# Nanobody mutations at a bacterial thioredoxin interface

Target, bacterial thioredoxin: MGANTVAVTDATFKDQVLESNGPVLVDFWATWCGPCRMIAPVLEEIARDHSDKLTVAKVDVDENPGVARDYKIMSIPTMMLFENGKPTKTIVGVKGKAALMRDLDSVLGTNA

Starting nanobody: QVQLQESGGGLVQAGGSLRLSCAASERLSSIDAMGWYRQAPGKEREFVATISSSGFIAYADSVKGRFTISRDNAKNTVYLQMNSLKPEDTAVYYCAAIFTRRGENYKYWGQGTQVTVSS

Structure prediction before any mutation:
């Protein structure tokens, strides 16, 4: 797990994601998932650079099948943006940093 | 330890389809993930698709939308349905059984099956 992202489990998801004071981007991943490993450095950069506006959380679907099933995650990587305890955007598959930043513009406010 | 037997490779024209099969010597539920990798001449073996024992799936970007991985637990078999094949899909396709220990992956490989896509 990287220095700027937070590991979230079935036990901590409510407190760390649903009851978070700010938006949370949740990355559903697994160790056997090659594309998941490709996007991990991008997520660390975003988490580092935007820590005042966004929390980036990672859920290992093998270790935390409850959350993955609750949100009907079937393919990985899948990222879900949570705002005020509700999923507001789902991003499936690998994206480069620029494309991912555009998907997150609503919470990062490049013109804010 | 786990033994894997691939089948279904062959020669196909571009735009065509093939279905690869991989039979495992152990129950699929005892293997953390099953996957397909491929190796073209002169290149390193690359990831194609995986399916976990819990049913989570990942694809390489180059095959997403064209290839479908699936499993049949009763037959201890994993399949790769390959549609809209292109010459660049030409490779030896290897089945892999993946075990995760302490966050590290350990892979066991089949012997491979040749897929050749002609233009």
């Amino acid at each position: 797990m990287g220095a700027n992202t937070v590991a979230v489990t079935d036990a901590t998801f409510k407190d760390q994601v649903l009851e978070s004071n700010g938006p949370v981007l949740v990355d559903f991943w697994a160790t056997w998932c090659g594309p998941c490993r490709m996007i991990a450095p991008v997520l660390e950069e975003i988490a580092r650079d935007h820590s005042d506006k966004l929390t980036v959380a990672k859920v290992d679907v093998d270790e935390n099948p409850g959350v993955a099933r609750d949100y009907k995650i079937m393919s990985i990587p899948t990222m879900m943006l949570f705002e005020n305890g509700k999923p507001t955007k789902t991003i499936v598959g690998v994206k480069g940093k620029a494309a991912l930043m555009r998907d997150l513009d609503s919470v990062l406010g490049t013109n804010a | 330890q786990v033994q894997l037997q691939e089948s279904g490779g062959g020669l196909v024209q571009a735009g065509g389809s093939l279905r690869l099969s991989c039979a495992a010597s152990e129950r699929l539920s005892s293997i953390d993930a099953m996957g397909w990798y491929r190796q073209a001449p002169g290149k390193e073996r690359e990831f194609v698709a995986t399916i976990s024992s819990s049913g989570f799936i990942a694809y390489a970007d180059s095959v997403k939308g064209r290839f479908t991985i699936s499993r049949d637990n009763a037959k201890n078999t994993v399949y790769l349905q390959m549609n809209s094949l292109k010459p660049e899909d030409t490779a030896v396709y290897y089945c892999a059984a993946i075990f995760t220990r302490r966050g590290e992956n350990y892979k066991y490989w089949g012997q491979g099956t040749q897929v050749t896509v002609s233009s």

All structures and effects were computed rather than measured, by predicting each complex and comparing the interfaces.

## The CDR3 contact and the CDR2 surface

Step 1. When G103K/N105Y was modeled, the complex was destabilized relative to the starting design, which remained the incumbent. The binder's Asn105, in CDR3, had rested against target Thr31 and hydrogen-bonded to it, including to its backbone, while binder Gly103 only grazed that threonine. The variant could not be placed reliably on the target. Losing the asparagine's amide may have mattered, but this step did not separate the mutations.

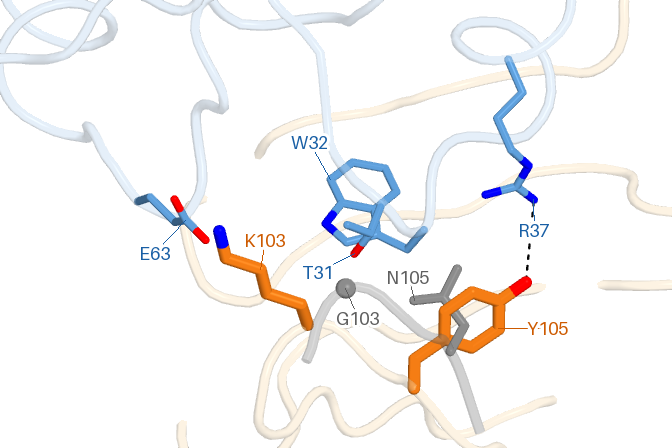
G103K/N105Y beside target Thr31, Trp32, Arg37 and Glu63, with old side chains in gray, new ones in orange and target residues in blue. These views use one predicted model apiece and draw its polar contacts as dashes; some don't hold up in repeat predictions, and the text doesn't count them.

Step 2. Of the incumbent and the D32S/A58F variant, the better predicted binder was the incumbent, by far. Binder Asp32, in CDR1, had made no consistent contact, whereas Ala58 in CDR2 had sat against target Cys33 and Ile76. No dependable pose emerged. A phenyl ring may have been too much for a site occupied by a methyl group, although D32S could have contributed.

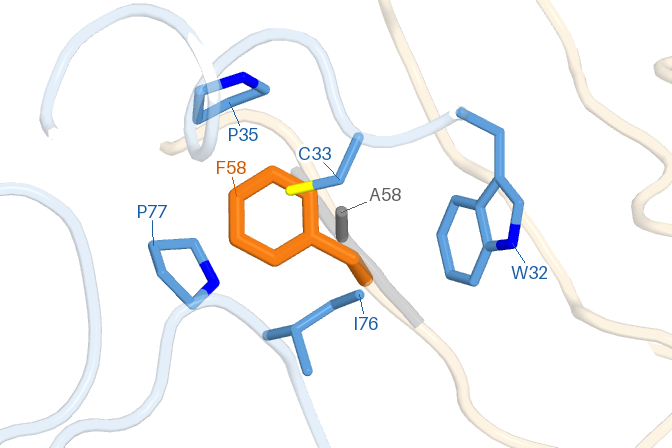
A58F among target Trp32, Cys33, Pro35, Ile76 and Pro77.

Step 3. Status of A58I: predicted affinity diminished versus the incumbent. This time only the alanine facing target Cys33 and Ile76 changed, and the binding geometry again became uncertain. Isoleucine preserved the nonpolar character of the position, so its extra bulk and branching were the likelier problem.

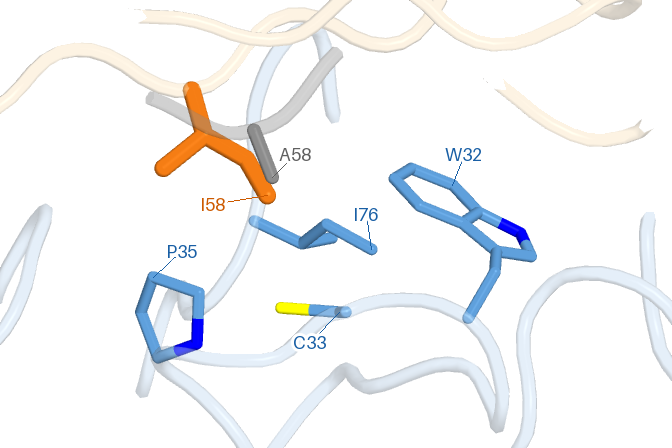
A58I with target Trp32, Cys33, Pro35 and Ile76.

Step 4. N105W was predicted to be a setback. It replaced the small CDR3 amide that bonded to target Thr31 with a large indole, and the model found no convincing arrangement of the complex. Tryptophan can donate a hydrogen bond, but probably not from where asparagine had held its donor.

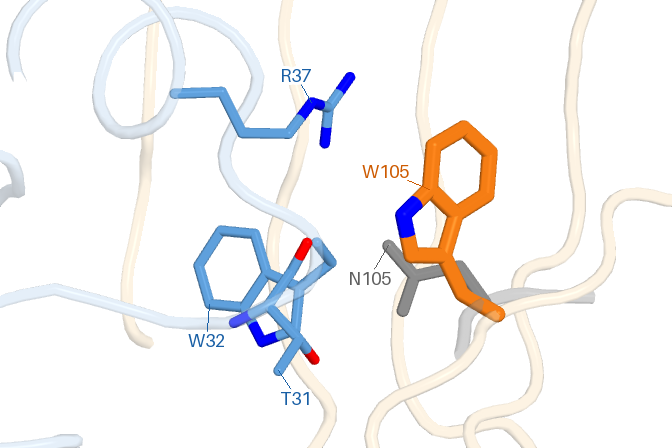
N105W near target Thr31, Trp32 and Arg37.

Step 5. S52I/F56I made the nanobody a far looser predicted binder than the incumbent. In CDR2, Ser52 had touched target Trp32, and Phe56 had covered a hydrophobic patch formed by target Trp32, Val61, Ala68 and Ile73. The new contacts could not be established. Crowding at position 52 or loss of the flat ring at 56 could each have been responsible.

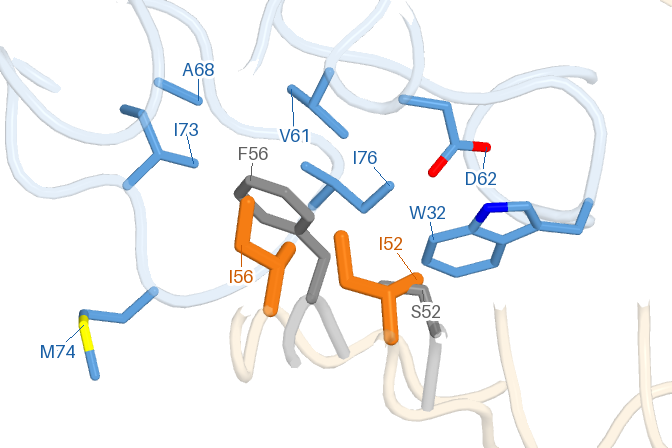
S52I/F56I with target residues including Trp32, Val61, Ala68 and Ile73.

Step 6. With N105Y alone in place, the nanobody was expected to bind far worse. Tyrosine removed the amide that had bonded to target Thr31, and the pose was again unresolved. This mutation was therefore harmful without G103K, probably because a long aromatic group could not reproduce a short polar contact. The contacts did not explain why the pair in step 1 had suffered less.

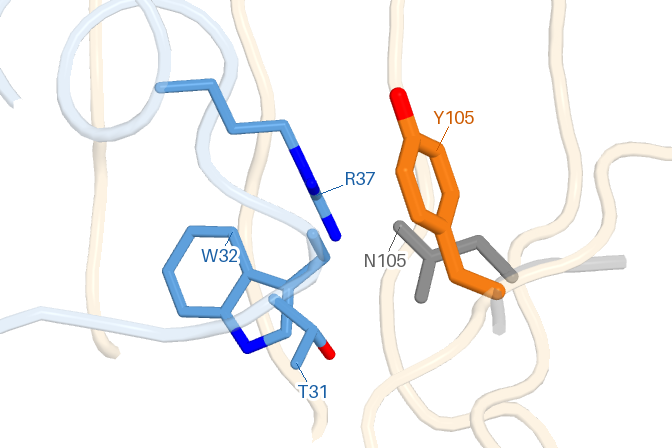
N105Y beside target Thr31, Trp32 and Arg37.

Step 7. When F56Y was modeled, the complex was strongly destabilized. The mutation added just a hydroxyl to the ring lying against target Trp32, Val61, Ala68 and Ile73, yet no trustworthy pose remained. One reading was that the rigid ring pushed its hydroxyl into a spot with neither room nor a hydrogen-bond partner.

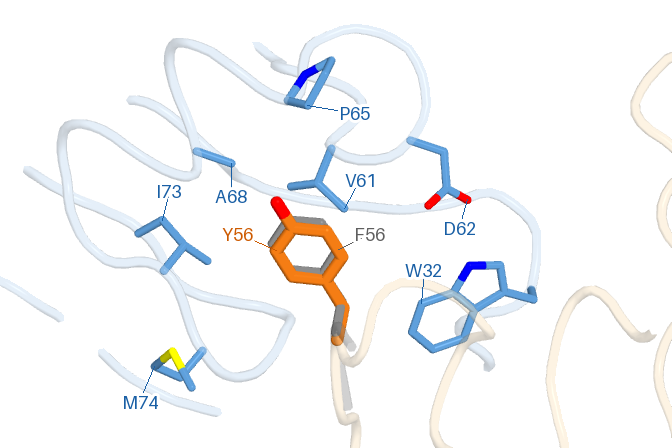
F56Y with target residues including Trp32, Val61, Pro65, Ala68 and Ile73.

## The CDR2 strand and its neighbors

Step 8. Between the incumbent and the I57W variant, the prediction favored the variant by a wide margin. Binder Ile57 had formed backbone-to-backbone hydrogen bonds with target Met74 and Ile76. Trp57 kept them and also lay against target Met74 and Ser75, so the broad indole probably added useful packing at a position already anchored by its main chain. Binder Asn105 lost a hydrogen bond to target Thr31 but kept the one to its backbone. The I57W variant became the incumbent.

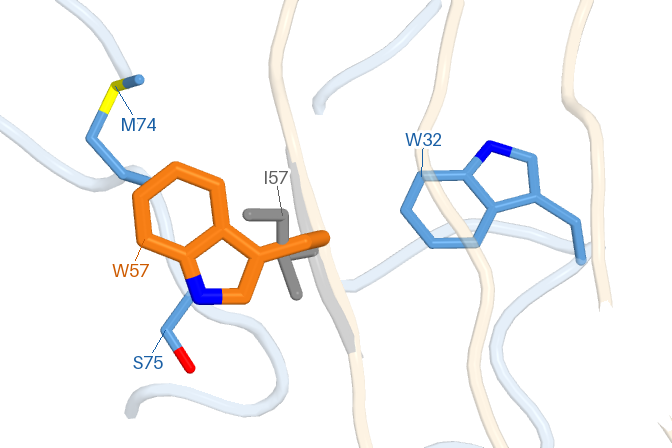
I57W beside target Trp32, Met74 and Ser75.

Step 9. Status of Y59F: predicted affinity about the same as the incumbent's. Either ring at this CDR2 position only brushed target Pro35, suggesting that the hydroxyl did little for the interface. The binder kept Tyr59.

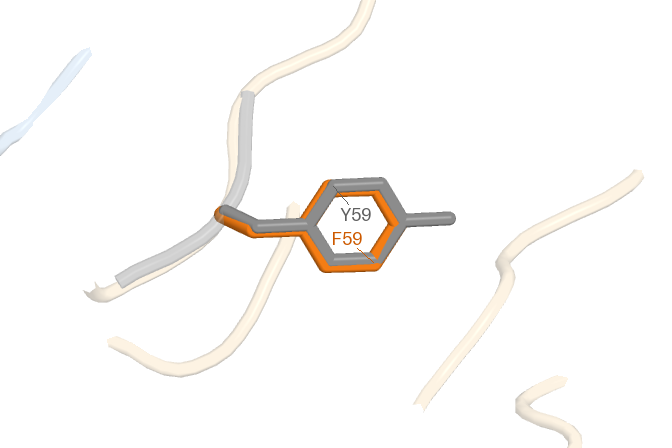
Y59F, with no target residue near enough to be drawn.

Step 10. F56E was, by prediction, a major setback. In the incumbent, Phe56 contacted target Trp32, Val61, Ala68, Ile73 and Met74, while the glutamate variant had no well-defined placement. Burying a negative charge among these nonpolar side chains would probably have stripped away its water with little compensation.

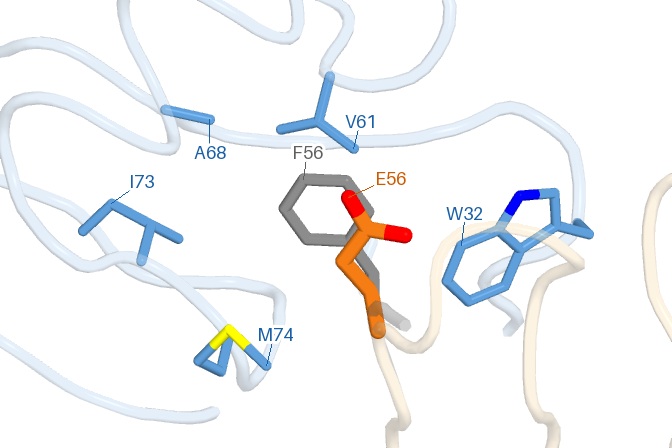
F56E laid onto the earlier design's pose, with target Trp32, Val61, Ala68, Ile73 and Met74.

Step 11. F56Q/T100V made the nanobody a tighter binder in the model, and both mutations were carried forward. Binder Gln56 still touched target Trp32, Val61 and Met74. It gave up the ring's packing against target Ala68 and Ile73 but gained a hydrogen bond to the Ile73 backbone. Elsewhere, binder Thr50 gained one to the backbone of target Trp32.

In CDR3, Thr100 had skimmed target Thr31, and Val100 made similarly faint contact with target Thr31, Trp32 and Asp62. Unlike glutamate, glutamine is neutral and can donate a hydrogen bond, which may have suited a greasy patch bordered by exposed backbone. Neither mutation was tested alone, so the gain belonged to the pair.

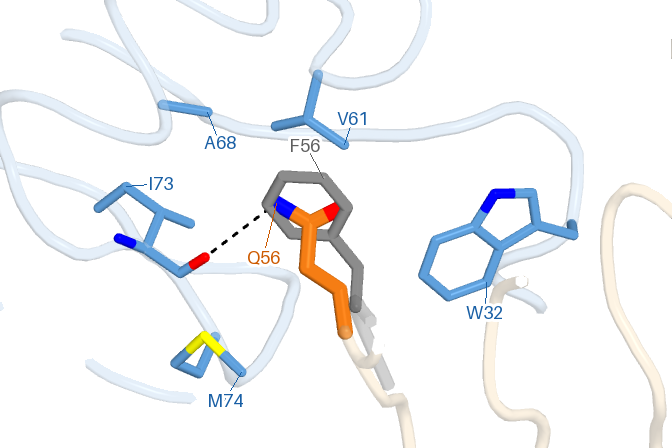
F56Q among target Trp32, Val61, Ala68, Ile73 and Met74.

Step 12. With W57T/A58N in place, predicted binding was far worse. The incumbent's Trp57 had covered target Met74 and Ser75, and its Ala58 had met target Cys33 and Ile76. The variant's pose was too uncertain to read. Threonine offered much less packing surface, and asparagine brought a larger, polar group to an apparently tight site, so either could have hurt.

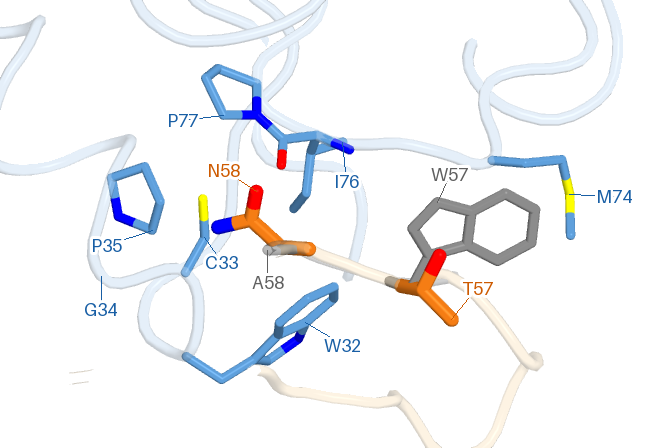
W57T/A58N laid onto the earlier design's pose, with target residues including Cys33, Met74 and Ile76.

## Around target Thr31, Trp32 and Cys33

Step 13. When A58L/N105H was modeled, the complex was greatly destabilized. The mutations replaced both the methyl facing target Cys33 and Ile76 and the amide bonded to the backbone of target Thr31. No reliable structure resulted. Their shares of the loss were unknown, but both enlarged positions where larger residues had already fared poorly.

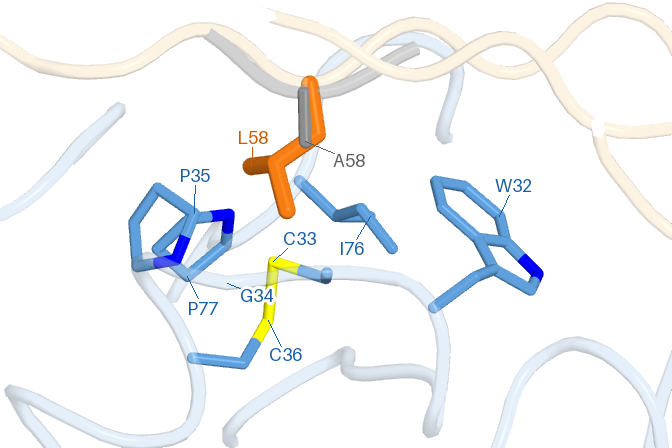
A58L laid onto the earlier design's pose, with target residues including Cys33, Pro35, Cys36 and Ile76.

Step 14. Of the incumbent and the N105M variant, the incumbent was much the better predicted binder. Methionine's side chain could not replace the hydrogen bond to the backbone of target Thr31, and the model did not settle on a pose. Since a flexible chain fared badly, as the rings had, the position seemed to need asparagine's compact polar group.

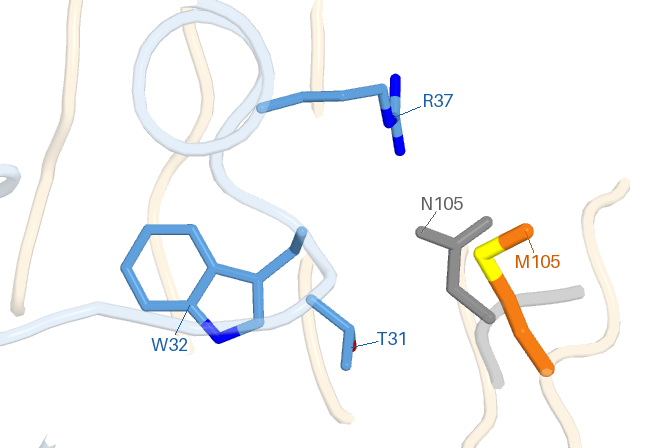
N105M laid onto the earlier design's pose, near target Thr31, Trp32 and Arg37.

Step 15. Status of T50S/G55A: computed affinity essentially retained. In CDR2, Ser50 preserved threonine's hydrogen bond to the backbone of target Trp32 but lost the packing against that residue. Binder position 55 scarcely reached target Met74 as either glycine or alanine. The hydroxyl at 50 may thus have mattered more than the methyl, unless the mutations offset each other. Neither was kept.

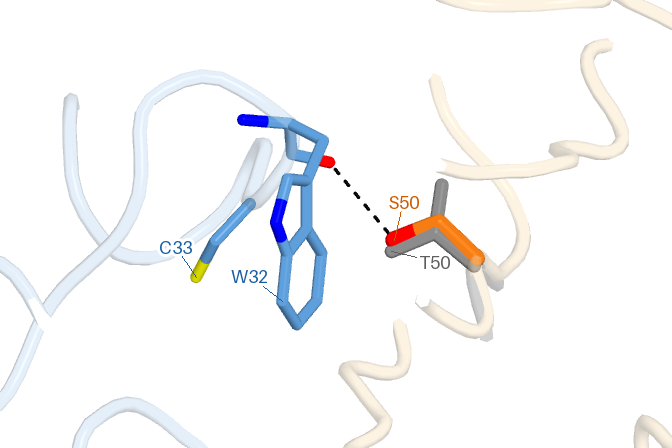
T50S beside target Trp32 and Cys33.

## The CDR2 turn and the surrounding loops

Step 16. S54R was a predicted improvement and joined the incumbent. Ser54, in CDR2, had made no lasting contact, whereas Arg54 reached target Pro65 and lay against it. Arginine's long chain can supply packing as well as charge. No salt bridge appeared, so its reach was the simpler explanation.

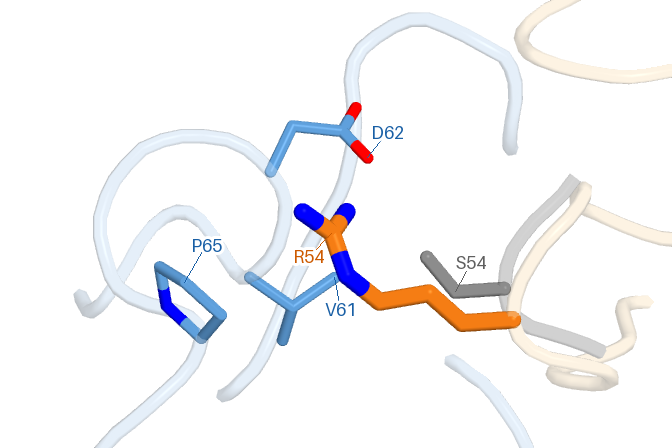
S54R near target Val61, Asp62 and Pro65.

Step 17. Q56W made the nanobody a looser predicted binder than the incumbent. Binder Trp56 retained the contacts with target Trp32, Val61 and Met74 and the hydrogen bond to the Ile73 backbone, and added packing against target Pro65, Ala68 and Ile73. However, binder Thr50 lost its bond to the backbone of target Trp32. The bulky ring may have shifted how CDR2 sat, costing more than the added surface returned.

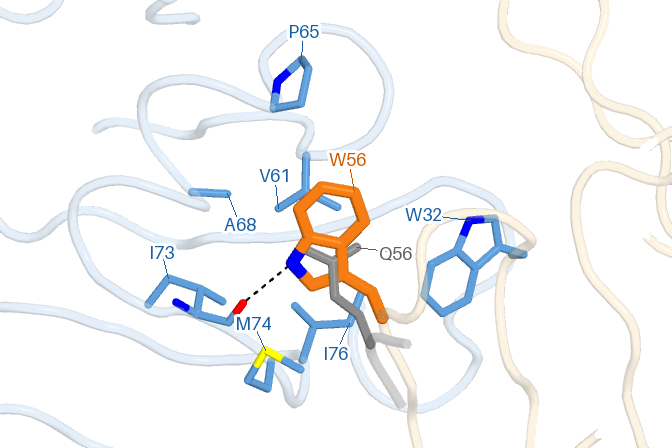
Q56W with target residues including Trp32, Val61, Pro65, Ala68, Ile73 and Met74.

Step 18. With D32A/W57I in place, the nanobody was expected to bind much more weakly. Binder position 32 had no steady contact before or after. Binder Ile57 maintained the backbone bonds to target Met74 and Ile76 but lost the packing against Met74 and Ser75. Because step 8 had isolated the opposite change, removal of the indole was the probable cause.

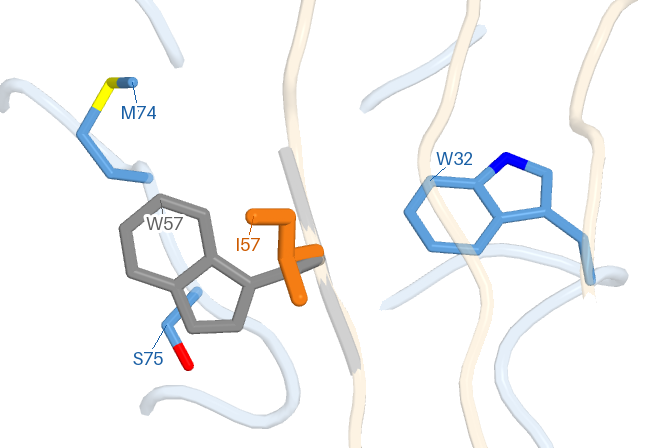
W57I beside target Trp32, Met74 and Ser75.

Step 19. When R102Y was modeled, the complex was essentially unaffected. Neither arginine nor tyrosine at this CDR3 position engaged the target consistently, which probably explained why exchanging a charge for a ring mattered so little. The binder kept Arg102.

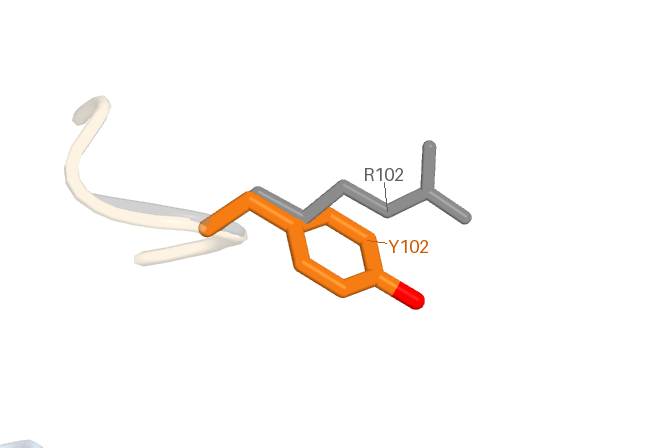
R102Y, with no target residue close enough to be shown.

## The whole interface

The best design carried S54R/F56Q/I57W/T100V. It was predicted to bind far better than the starting nanobody, and its interface was modeled with confidence.

Final sequence: QVQLQESGGGLVQAGGSLRLSCAASERLSSIDAMGWYRQAPGKEREFVATISSRGQWAYADSVKGRFTISRDNAKNTVYLQMNSLKPEDTAVYYCAAIFVRRGENYKYWGQGTQVTVSS

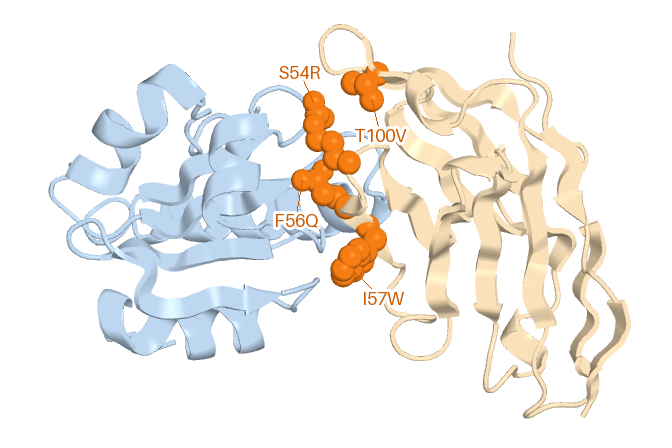
The whole final complex, with the target in pale blue, the binder in pale orange and side chains that differ from the start as orange spheres.

The predictions favored a binder built around target Trp32, which was contacted by binder Ala33, Thr50, Ser52, Gln56 and Ile98, while framework Phe47 rested on target Gly34 and Pro35. CDR2 carried most of the interface. Its clearest preference was tryptophan at 57, combining backbone bonds to target Met74 and Ile76 with packing over Met74 and Ser75. A long arginine at binder position 54 extended the contact to target Pro65. At binder position 56, neutral glutamine did best, in the company of Val100, by packing while bonding to the backbone of target Ile73.

Elsewhere on the binder, the predictions favored small residues: alanine at 58 against target Cys33, asparagine at 105 for the backbone of target Thr31, and threonine or apparently serine at 50 for the backbone of target Trp32. They argued against enlarging position 58, putting rings or methionine at 105, shrinking 57, or placing glutamate, tyrosine or tryptophan at 56. The mutations tried at the peripheral positions 55, 59 and 102 made little predicted difference.